Engineer: An aspartate on a strand, with a lysine and an arginine nearby, marks this site on a bacterial TusA family sulfurtransferase. The binder is an antibody Fv.

The target sequence is: MKPKADHYLDLRGIIPPISLLKVTQMFREMKPNEILEILGRDPDTRTDMFKILPDFAYDLIVMEEMEQDASYRVQVKKRTDIRNK

The starting binder is: VH: DVQLQESGPSLVKPSQTLSLTCSVTGDSVTRDDWSWIRKFPGNRLEYMGYVSTDGSTNYNPSLKSRISITRDTSKNQYYLDLNSVTTEDTATYYCANRNGNYWGQGTLVTVSA VL: DIVLTQSPATLSVTPGNSVSLSCRASQSIGQLLHWYQQKSHESPRLLIKYADDRESGIPSRFRGRGRGTRFRLSINSVETEDFGMYFCQQVSKLIPTFGGGTKLEIK

Predicted starting complex, target first:
Amino acid sequence: MKPKADHYLDLRGIIPPISLLKVTQMFREMKPNEILEILGRDPDTRTDMFKILPDFAYDLIVMEEMEQDASYRVQVKKRTDIRNK
Amino acid sequence: DVQLQESGPSLVKPSQTLSLTCSVTGDSVTRDDWSWIRKFPGNRLEYMGYVSTDGSTNYNPSLKSRISITRDTSKNQYYLDLNSVTTEDTATYYCANRNGNYWGQGTLVTVSA
Amino acid sequence: DIVLTQSPATLSVTPGNSVSLSCRASQSIGQLLHWYQQKSHESPRLLIKYADDRESGIPSRFRGRGRGTRFRLSINSVETEDFGMYFCQQVSKLIPTFGGGTKLEIK
Repeated sequence: MKPKADHYLDLRGIIPPISLLKVTQMFREMKPNEILEILGRDPDTRTDMFKILPDFAYDLIVMEEMEQDASYRVQVKKRTDIRNK
Repeated sequence: DVQLQESGPSLVKPSQTLSLTCSVTGDSVTRDDWSWIRKFPGNRLEYMGYVSTDGSTNYNPSLKSRISITRDTSKNQYYLDLNSVTTEDTATYYCANRNGNYWGQGTLVTVSA
Repeated sequence: DIVLTQSPATLSVTPGNSVSLSCRASQSIGQLLHWYQQKSHESPRLLIKYADDRESGIPSRFRGRGRGTRFRLSINSVETEDFGMYFCQQVSKLIPTFGGGTKLEIK
């Protein structure tokens, strides 16, 4: 059973610059221990999310692809003790 | 400066549990995700699993019933336990952070009667 | 499972020449692929993150490219310190997998 998320972003049909802005804004506003679920279809946007989110700031909980339409589902959990650098 | 060092036995008998320790210096074991990776004879690498900062674990499905990764925050160490080993578990075992930018030196574990 | 196929298995090169190593994924992984180097008697060393993002401290002669299912690692003007094994790794799943490796050896 996959954990329920506290926040949801559906990025399917949203252009990449707006998608990345939505992800970074949501992640910044999240409280520690909250989970963000992201549903998308563009594999380049998925890569770009992992390039721009600070890798020390989240735990990766879910990373799945749906065979039917090649969409992806990602869950990240914001860490409580964030190391800078 | 983050440094990792594996320790444990170099020889384990079949059916026993392989137990390894990774000592972490330069950062708290609670501030990153920590993994075990092994390299078989013939240069095949296998990602075994990791423990996240919140203590949750993710294991390679091929090992899921045999593997346990734990940590001890007071000693700043994390551990691999692999149950019911066979000669096919002979490999060099590495500790590393999940992102792969810090690695231990590796330790060869031979499983032999 | 995602299978990564690296080719060639062995690549012989004279120092000073340039080489290109191939990694192919059994399904599209976007750019969620890393490259590692492992020299004899050393631990793996992260070279390239996310197909094309060179890790800090890695010389500029190493460059990664690719997306989807086809990826390449280029080494311009190979130096004697570059010989060893090279592995690609997919990170599109929680548990990564590695390719079988390419051995770069002196010609």

Analyst: All structures and binding effects here are computed, with nothing measured. Numbering is sequential along each chain. Binder residues are marked heavy or light, and the rest, like that aspartate, Asp59, are the target's. Each mutant is built on and compared with the reference, the best design so far.

Engineer: Does heavy p.Asp32Tyr/p.Thr53Ser leave binding unchanged?

Analyst: No, predicted binding drops sharply. In the reference, heavy Asp32 in CDR-H1 grazes Arg79, while heavy Thr53 in CDR-H2 hydrogen-bonds to Asp59 and rests against it and Arg79. Losing the charge or the methyl group could matter, but the mutant cannot be placed reliably.

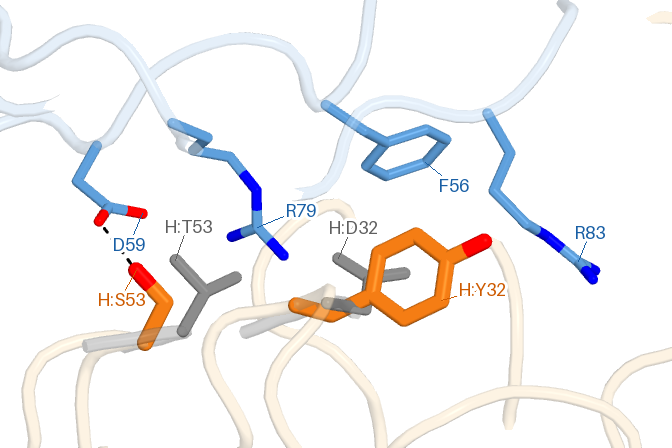
Heavy p.Asp32Tyr/p.Thr53Ser near Asp59 and Arg79, with old side chains gray, new ones orange and target residues blue. Throughout, dashed lines are the polar contacts of just the one model drawn; the description keeps to bonds found in a majority of the models.

Engineer: Is the interaction likely to be reinforced by heavy p.Arg31Ile/p.Asp33Ser/p.Thr53Arg/p.Asn99Phe?

Analyst: No, it is predicted to be badly undermined. The substitutions remove two CDR-H1 salt bridges, heavy Arg31 to Asp81 and heavy Asp33 to Arg79. They also replace heavy Thr53 and CDR-H3's heavy Asn99, which hydrogen-bond to Asp59 and Asp55 respectively. No dependable structure emerges, and no single change can be blamed.

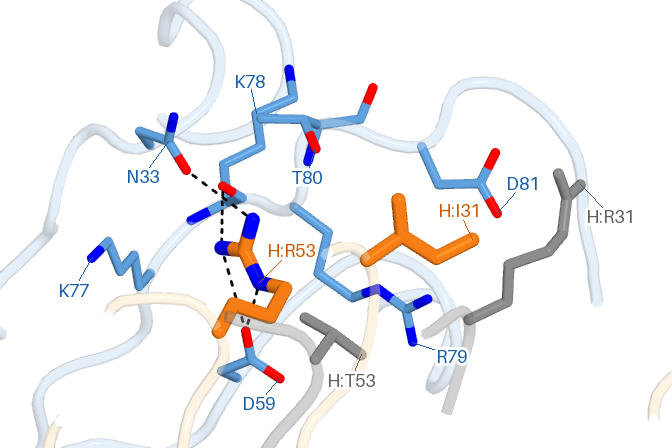
Heavy p.Arg31Ile/p.Thr53Arg with Asp59, Arg79 and Asp81.

Engineer: What would you expect heavy p.Arg31Lys with light p.Leu32Glu to do to binding?

Analyst: Probably weaken it greatly. Lysine keeps the charge that pairs with Asp81, though with shorter reach. Light Leu32 in CDR-L1 lies against the helical Arg46 and Thr47, where burying a glutamate may be costly. The new contacts are uncertain.

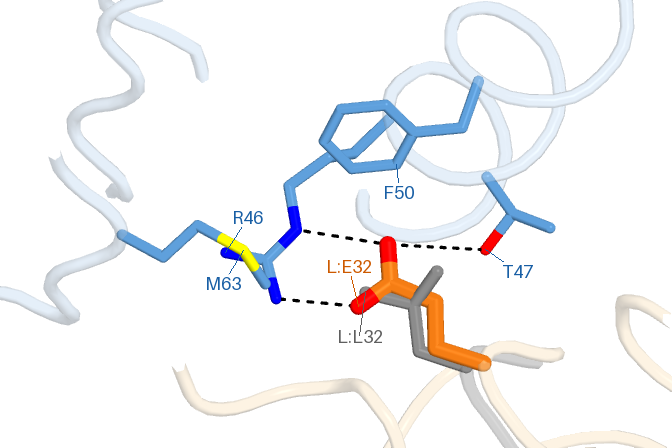
Light p.Leu32Glu beside Arg46, Thr47 and Phe50.

Engineer: How would binding shift if the binder took on heavy p.Asp32Gly?

Analyst: It would likely weaken a great deal, with no trustworthy bound arrangement. Heavy Asp32 only brushes Arg79, so direct contact hardly explains that. Its charge may suit this basic loop, or glycine may loosen CDR-H1.

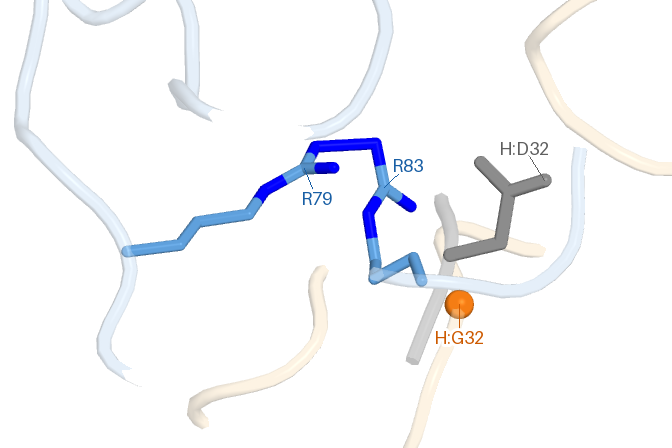
Heavy p.Asp32Gly near Arg79 and Arg83.

Engineer: Would light p.Gln31Leu hurt the binder's grip?

Analyst: Yes, predicted binding is far weaker, and the binding mode is unclear. Light Gln31 in CDR-L1 leans on Thr47 and hydrogen-bonds to it through its own backbone. Leucine could keep that bond, so perhaps this polar stretch of helix suits the amide side chain.

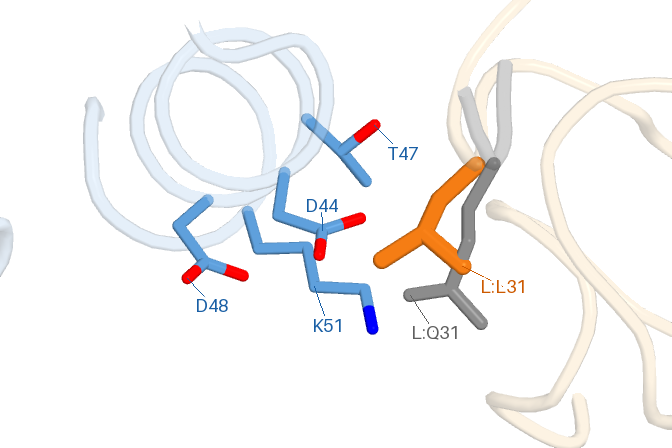
Light p.Gln31Leu, overlaid on the earlier design's pose, near Thr47, Asp48 and Lys51.

Engineer: Is heavy p.Arg31Leu/p.Asn99Lys with light p.Gly30Val/p.Lys93Tyr expected to keep, gain or lose binding?

Analyst: Likely to lose much of it. Leucine cannot form heavy Arg31's salt bridge to Asp81, and lysine replaces the amide bonded to Asp55. Light Gly30 skims Pro43, Arg46 and Thr47, and light Lys93 in CDR-L3 skims Met63, so added bulk might crowd either spot. Without a reliable structure, the cause stays open.

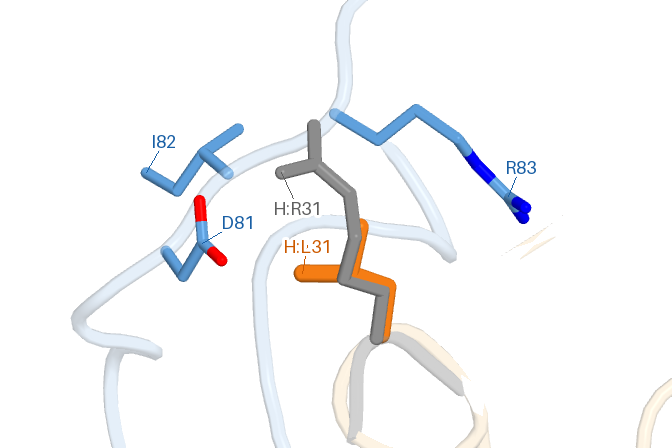
Heavy p.Arg31Leu, overlaid on the earlier design's pose, near Asp81 and Arg83.

Engineer: Does heavy p.Asp32Tyr/p.Thr53Tyr with light p.Leu32Gln/p.Lys93Ile leave binding unchanged?

Analyst: No, computed binding falls steeply. Two large rings replace small residues near Arg79, the leucine against the helix turns polar, and a charge near Met63 disappears. Crowding or lost packing is plausible, but the modelled complex is too uncertain to tell.

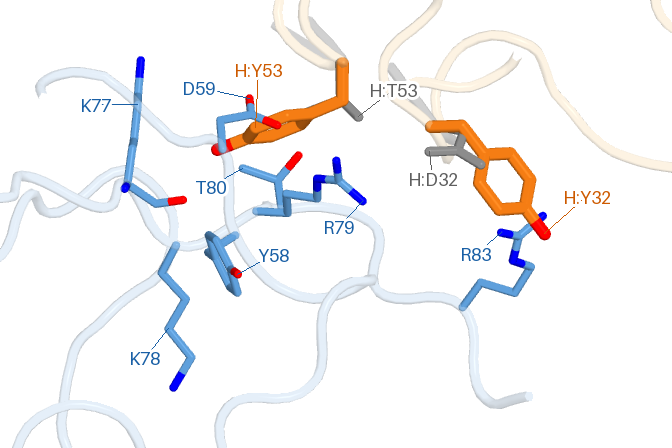
Heavy p.Asp32Tyr/p.Thr53Tyr, overlaid on the earlier design's pose, near Asp59 and Arg79.

Engineer: Is the interaction likely to be reinforced by heavy p.Asp33Gln?

Analyst: Yes, it is predicted to be reinforced. Heavy Asp33 bridges to Arg79 but sits close to the similarly negative Asp59. Glutamine gives up the bridge, settles against Asp59 and hydrogen-bonds to the Leu60 backbone. Relieving repulsion and engaging the strand apparently outweigh the lost ion pair. Heavy Thr53 also adds a bond from its backbone to Asp59. This mutant replaces the start as the reference.

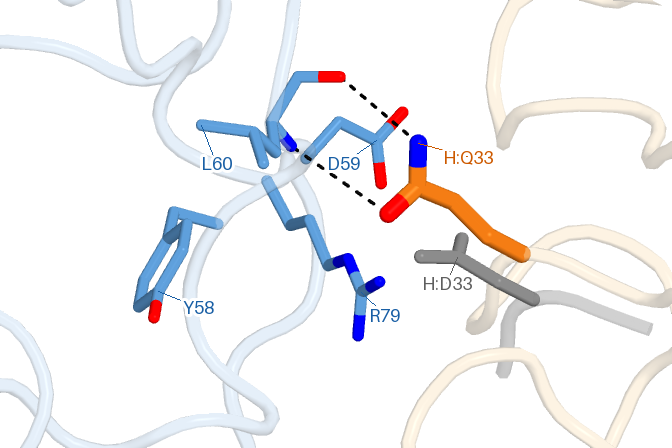
Heavy p.Asp33Gln with Asp59, Leu60 and Arg79.

Engineer: What would you expect from heavy p.Ser56Asp/p.Asn101Phe?

Analyst: Probably stronger binding. Heavy position 56 in CDR-H2 makes no lasting contact before or after. In CDR-H3, heavy Asn101 just reaches Phe56, whereas phenylalanine presses against Asp55, Phe56 and Lys85. The broader packing may help, though neither substitution is tried alone. Both carry forward.

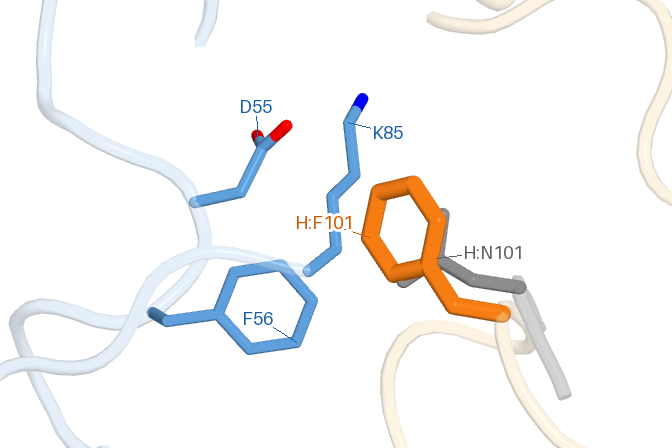
Heavy p.Asn101Phe beside Asp55, Phe56 and Lys85.

Engineer: How would binding shift with heavy p.Asp32Trp and light p.Leu94Gln?

Analyst: It would likely weaken severely. Heavy Asp32 now forms salt bridges with Arg79 and Arg83, which tryptophan trades for packing against them and Phe56. Light Leu94 in CDR-L3 covers the strand from Leu60 to Met63, while glutamine offers just a hydrogen bond to the Ile61 backbone. Heavy Thr53 also loses its hold on Asp59. The new contacts seem poor compensation.

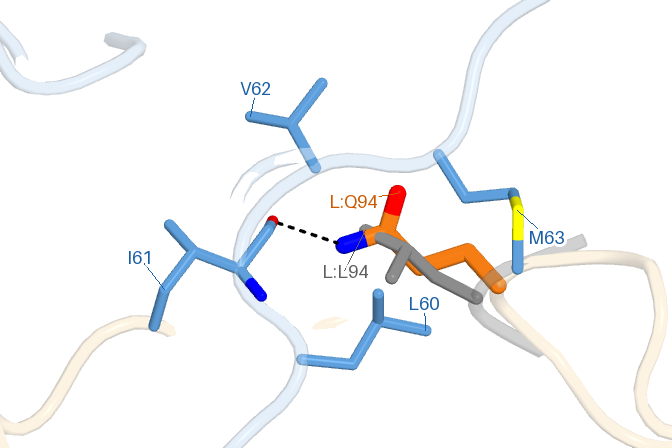
Light p.Leu94Gln along Leu60, Ile61, Val62 and Met63.

Engineer: Would heavy p.Trp34Glu with light p.Gln31His/p.Val91Ile/p.Leu94Ile hurt the grip?

Analyst: Yes, modelled binding is much weaker, with no credible placement. Heavy Trp34 and light Val91 make only glancing contact with Arg83 and Met63 respectively, while light Gln31 sits on the helix and light Leu94 on the strand. Replacing tryptophan with a charge might unsettle CDR-H1, but any of the four could contribute.

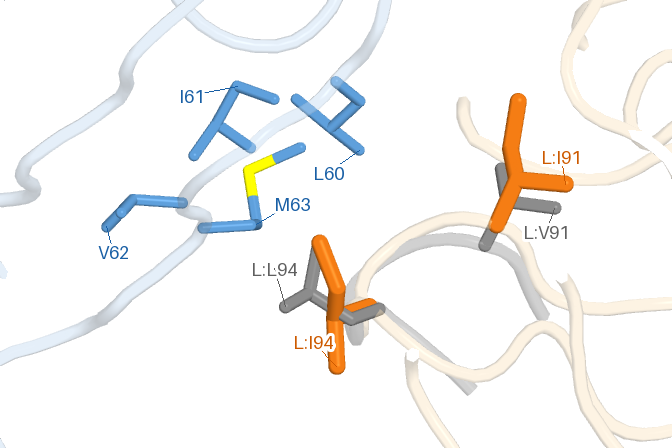
Light p.Val91Ile/p.Leu94Ile beside Leu60 through Met63.

Engineer: Is heavy p.Thr53Ser with light p.Lys93Arg expected to keep, gain or lose binding?

Analyst: Likely to lose binding. Serine keeps both hydrogen bonds to Asp59 but loses threonine's packing against Asp59 and Arg79, suggesting that the methyl group matters. Light Arg93 grazes Met63, as lysine does, and scarcely reaches Glu65.

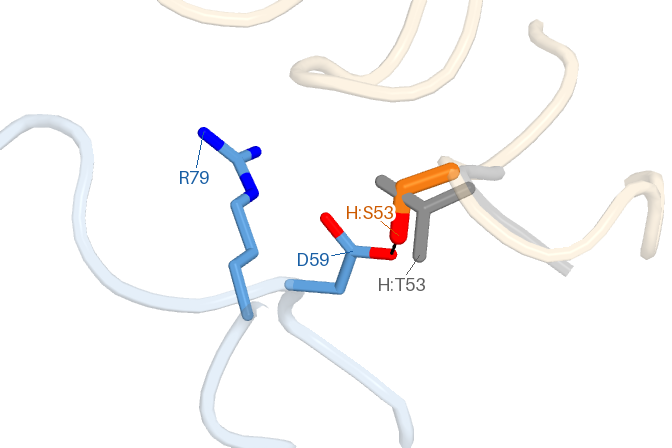
Heavy p.Thr53Ser with Asp59 and Arg79.

Engineer: Does light p.Leu94Tyr leave binding unchanged?

Analyst: No, predicted binding goes down. Leucine's close fit along the strand shrinks to faint contact with Leu60 and Met63, and light Tyr50 in CDR-L2 stops resting on Thr47. Despite new hydrogen bonds elsewhere, the larger ring seems ill suited to this nonpolar patch.

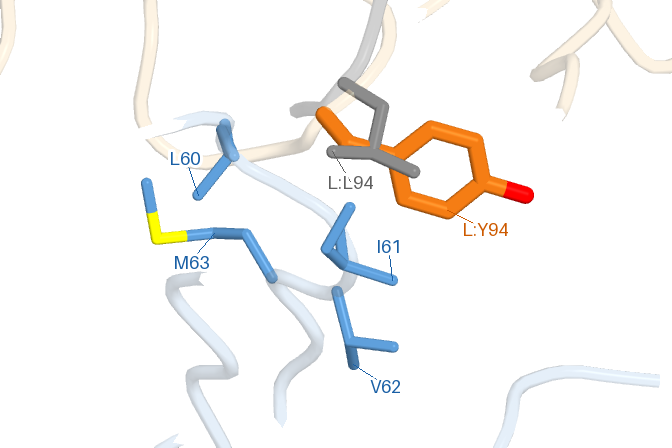
Light p.Leu94Tyr beside Leu60 through Met63.

Engineer: Is the interaction likely to be reinforced by heavy p.Asp32Val/p.Phe101Arg?

Analyst: No, it is expected to be heavily undermined. Valine forfeits the salt bridges to Arg79 and Arg83, merely brushing the former. Heavy Arg101 keeps contact with Phe56 but not Asp55 or Lys85, and light Glu55 loses its bridge to Lys85. Both changes make the binder more positive near basic residues, which may explain the loss.

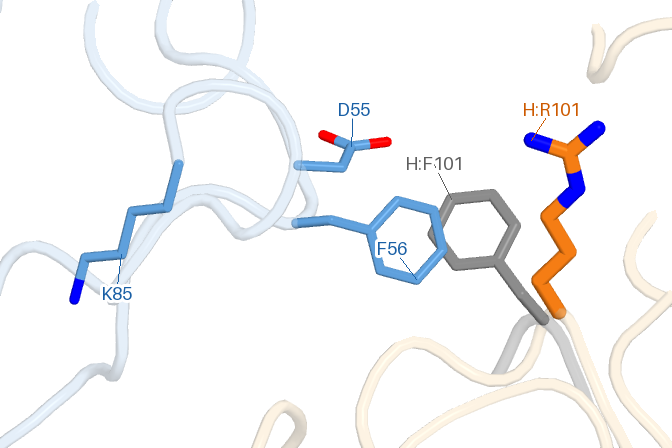
Heavy p.Phe101Arg near Asp55, Phe56 and Lys85.

Engineer: What would you expect heavy p.Tyr50Phe/p.Asn58Thr with light p.Val91Thr/p.Lys93Arg to do to binding?

Analyst: Probably strengthen it. Where light Lys93 only skims Met63, arginine now lies against Glu65 and forms a salt bridge with it, despite nearby Arg46. Before and after, heavy position 50 grazes Leu60, light position 91 grazes Met63, and heavy position 58 has no stable contact. Heavy Phe101 loses its packing with Asp55 and Phe56. The bridge may help, but the same arginine fails to form it alongside heavy p.Thr53Ser, so context seems to matter. All four substitutions carry forward.

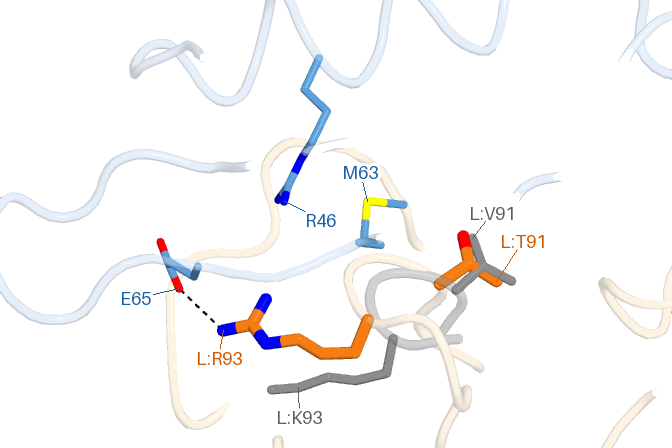
Light p.Val91Thr/p.Lys93Arg with Arg46, Met63 and Glu65.

Engineer: How would binding shift with heavy p.Thr53Ile and light p.Leu32Phe?

Analyst: It would likely weaken drastically. Isoleucine lacks the hydroxyl that heavy Thr53 offers Asp59, and phenylalanine may be too bulky for light Leu32's place against Arg46, Thr47 and Phe50. There is no dependable structure to confirm either idea.

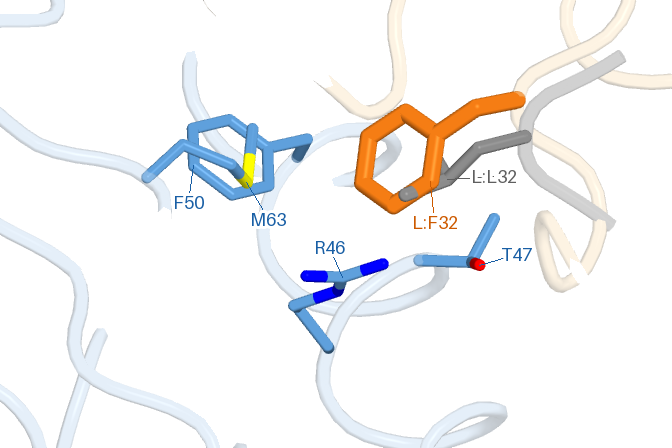
Light p.Leu32Phe beside Arg46, Thr47 and Phe50.

Engineer: Which design is best overall?

Analyst: The one carrying heavy p.Asp33Gln/p.Tyr50Phe/p.Ser56Asp/p.Asn58Thr/p.Asn101Phe and light p.Val91Thr/p.Lys93Arg. It is predicted to bind far better than the start, with a confidently modelled interface.

Its sequence is: VH: DVQLQESGPSLVKPSQTLSLTCSVTGDSVTRDQWSWIRKFPGNRLEYMGFVSTDGDTTYNPSLKSRISITRDTSKNQYYLDLNSVTTEDTATYYCANRNGFYWGQGTLVTVSA VL: DIVLTQSPATLSVTPGNSVSLSCRASQSIGQLLHWYQQKSHESPRLLIKYADDRESGIPSRFRGRGRGTRFRLSINSVETEDFGMYFCQQTSRLIPTFGGGTKLEIK

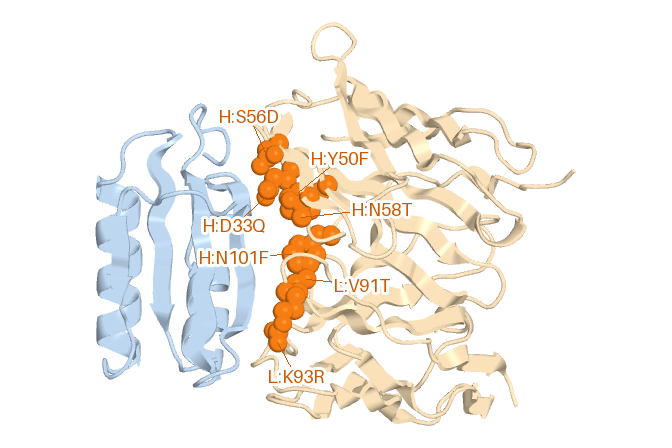
The final complex, with the target pale blue, the binder pale orange and side chains that differ from the start as orange spheres.

Engineer: What does this target want from a binder?

Analyst: Around Asp59, the predictions favor neutral polar residues that both pack and hydrogen-bond: heavy Gln33 and heavy Thr53. Complementary charges surround them, with heavy Asp32 facing Arg79, heavy Asp54 facing Lys77 and heavy Arg31 facing Asp81. Light Arg93 pairs with Glu65, and the framework's light Arg67 with Asp44. On the helix they favor light Gln31, light Leu32 and light Tyr50, and on the nonpolar strand the aliphatic light Leu94.

Single substitutions argue against an acid at heavy 33, glycine at heavy 32, leucine at light 31 and tyrosine at light 94. Less directly, the combined mutants suggest avoiding replacements for heavy Arg31, heavy Thr53 and light Leu32, or trading heavy Asp32's charge for hydrophobic bulk.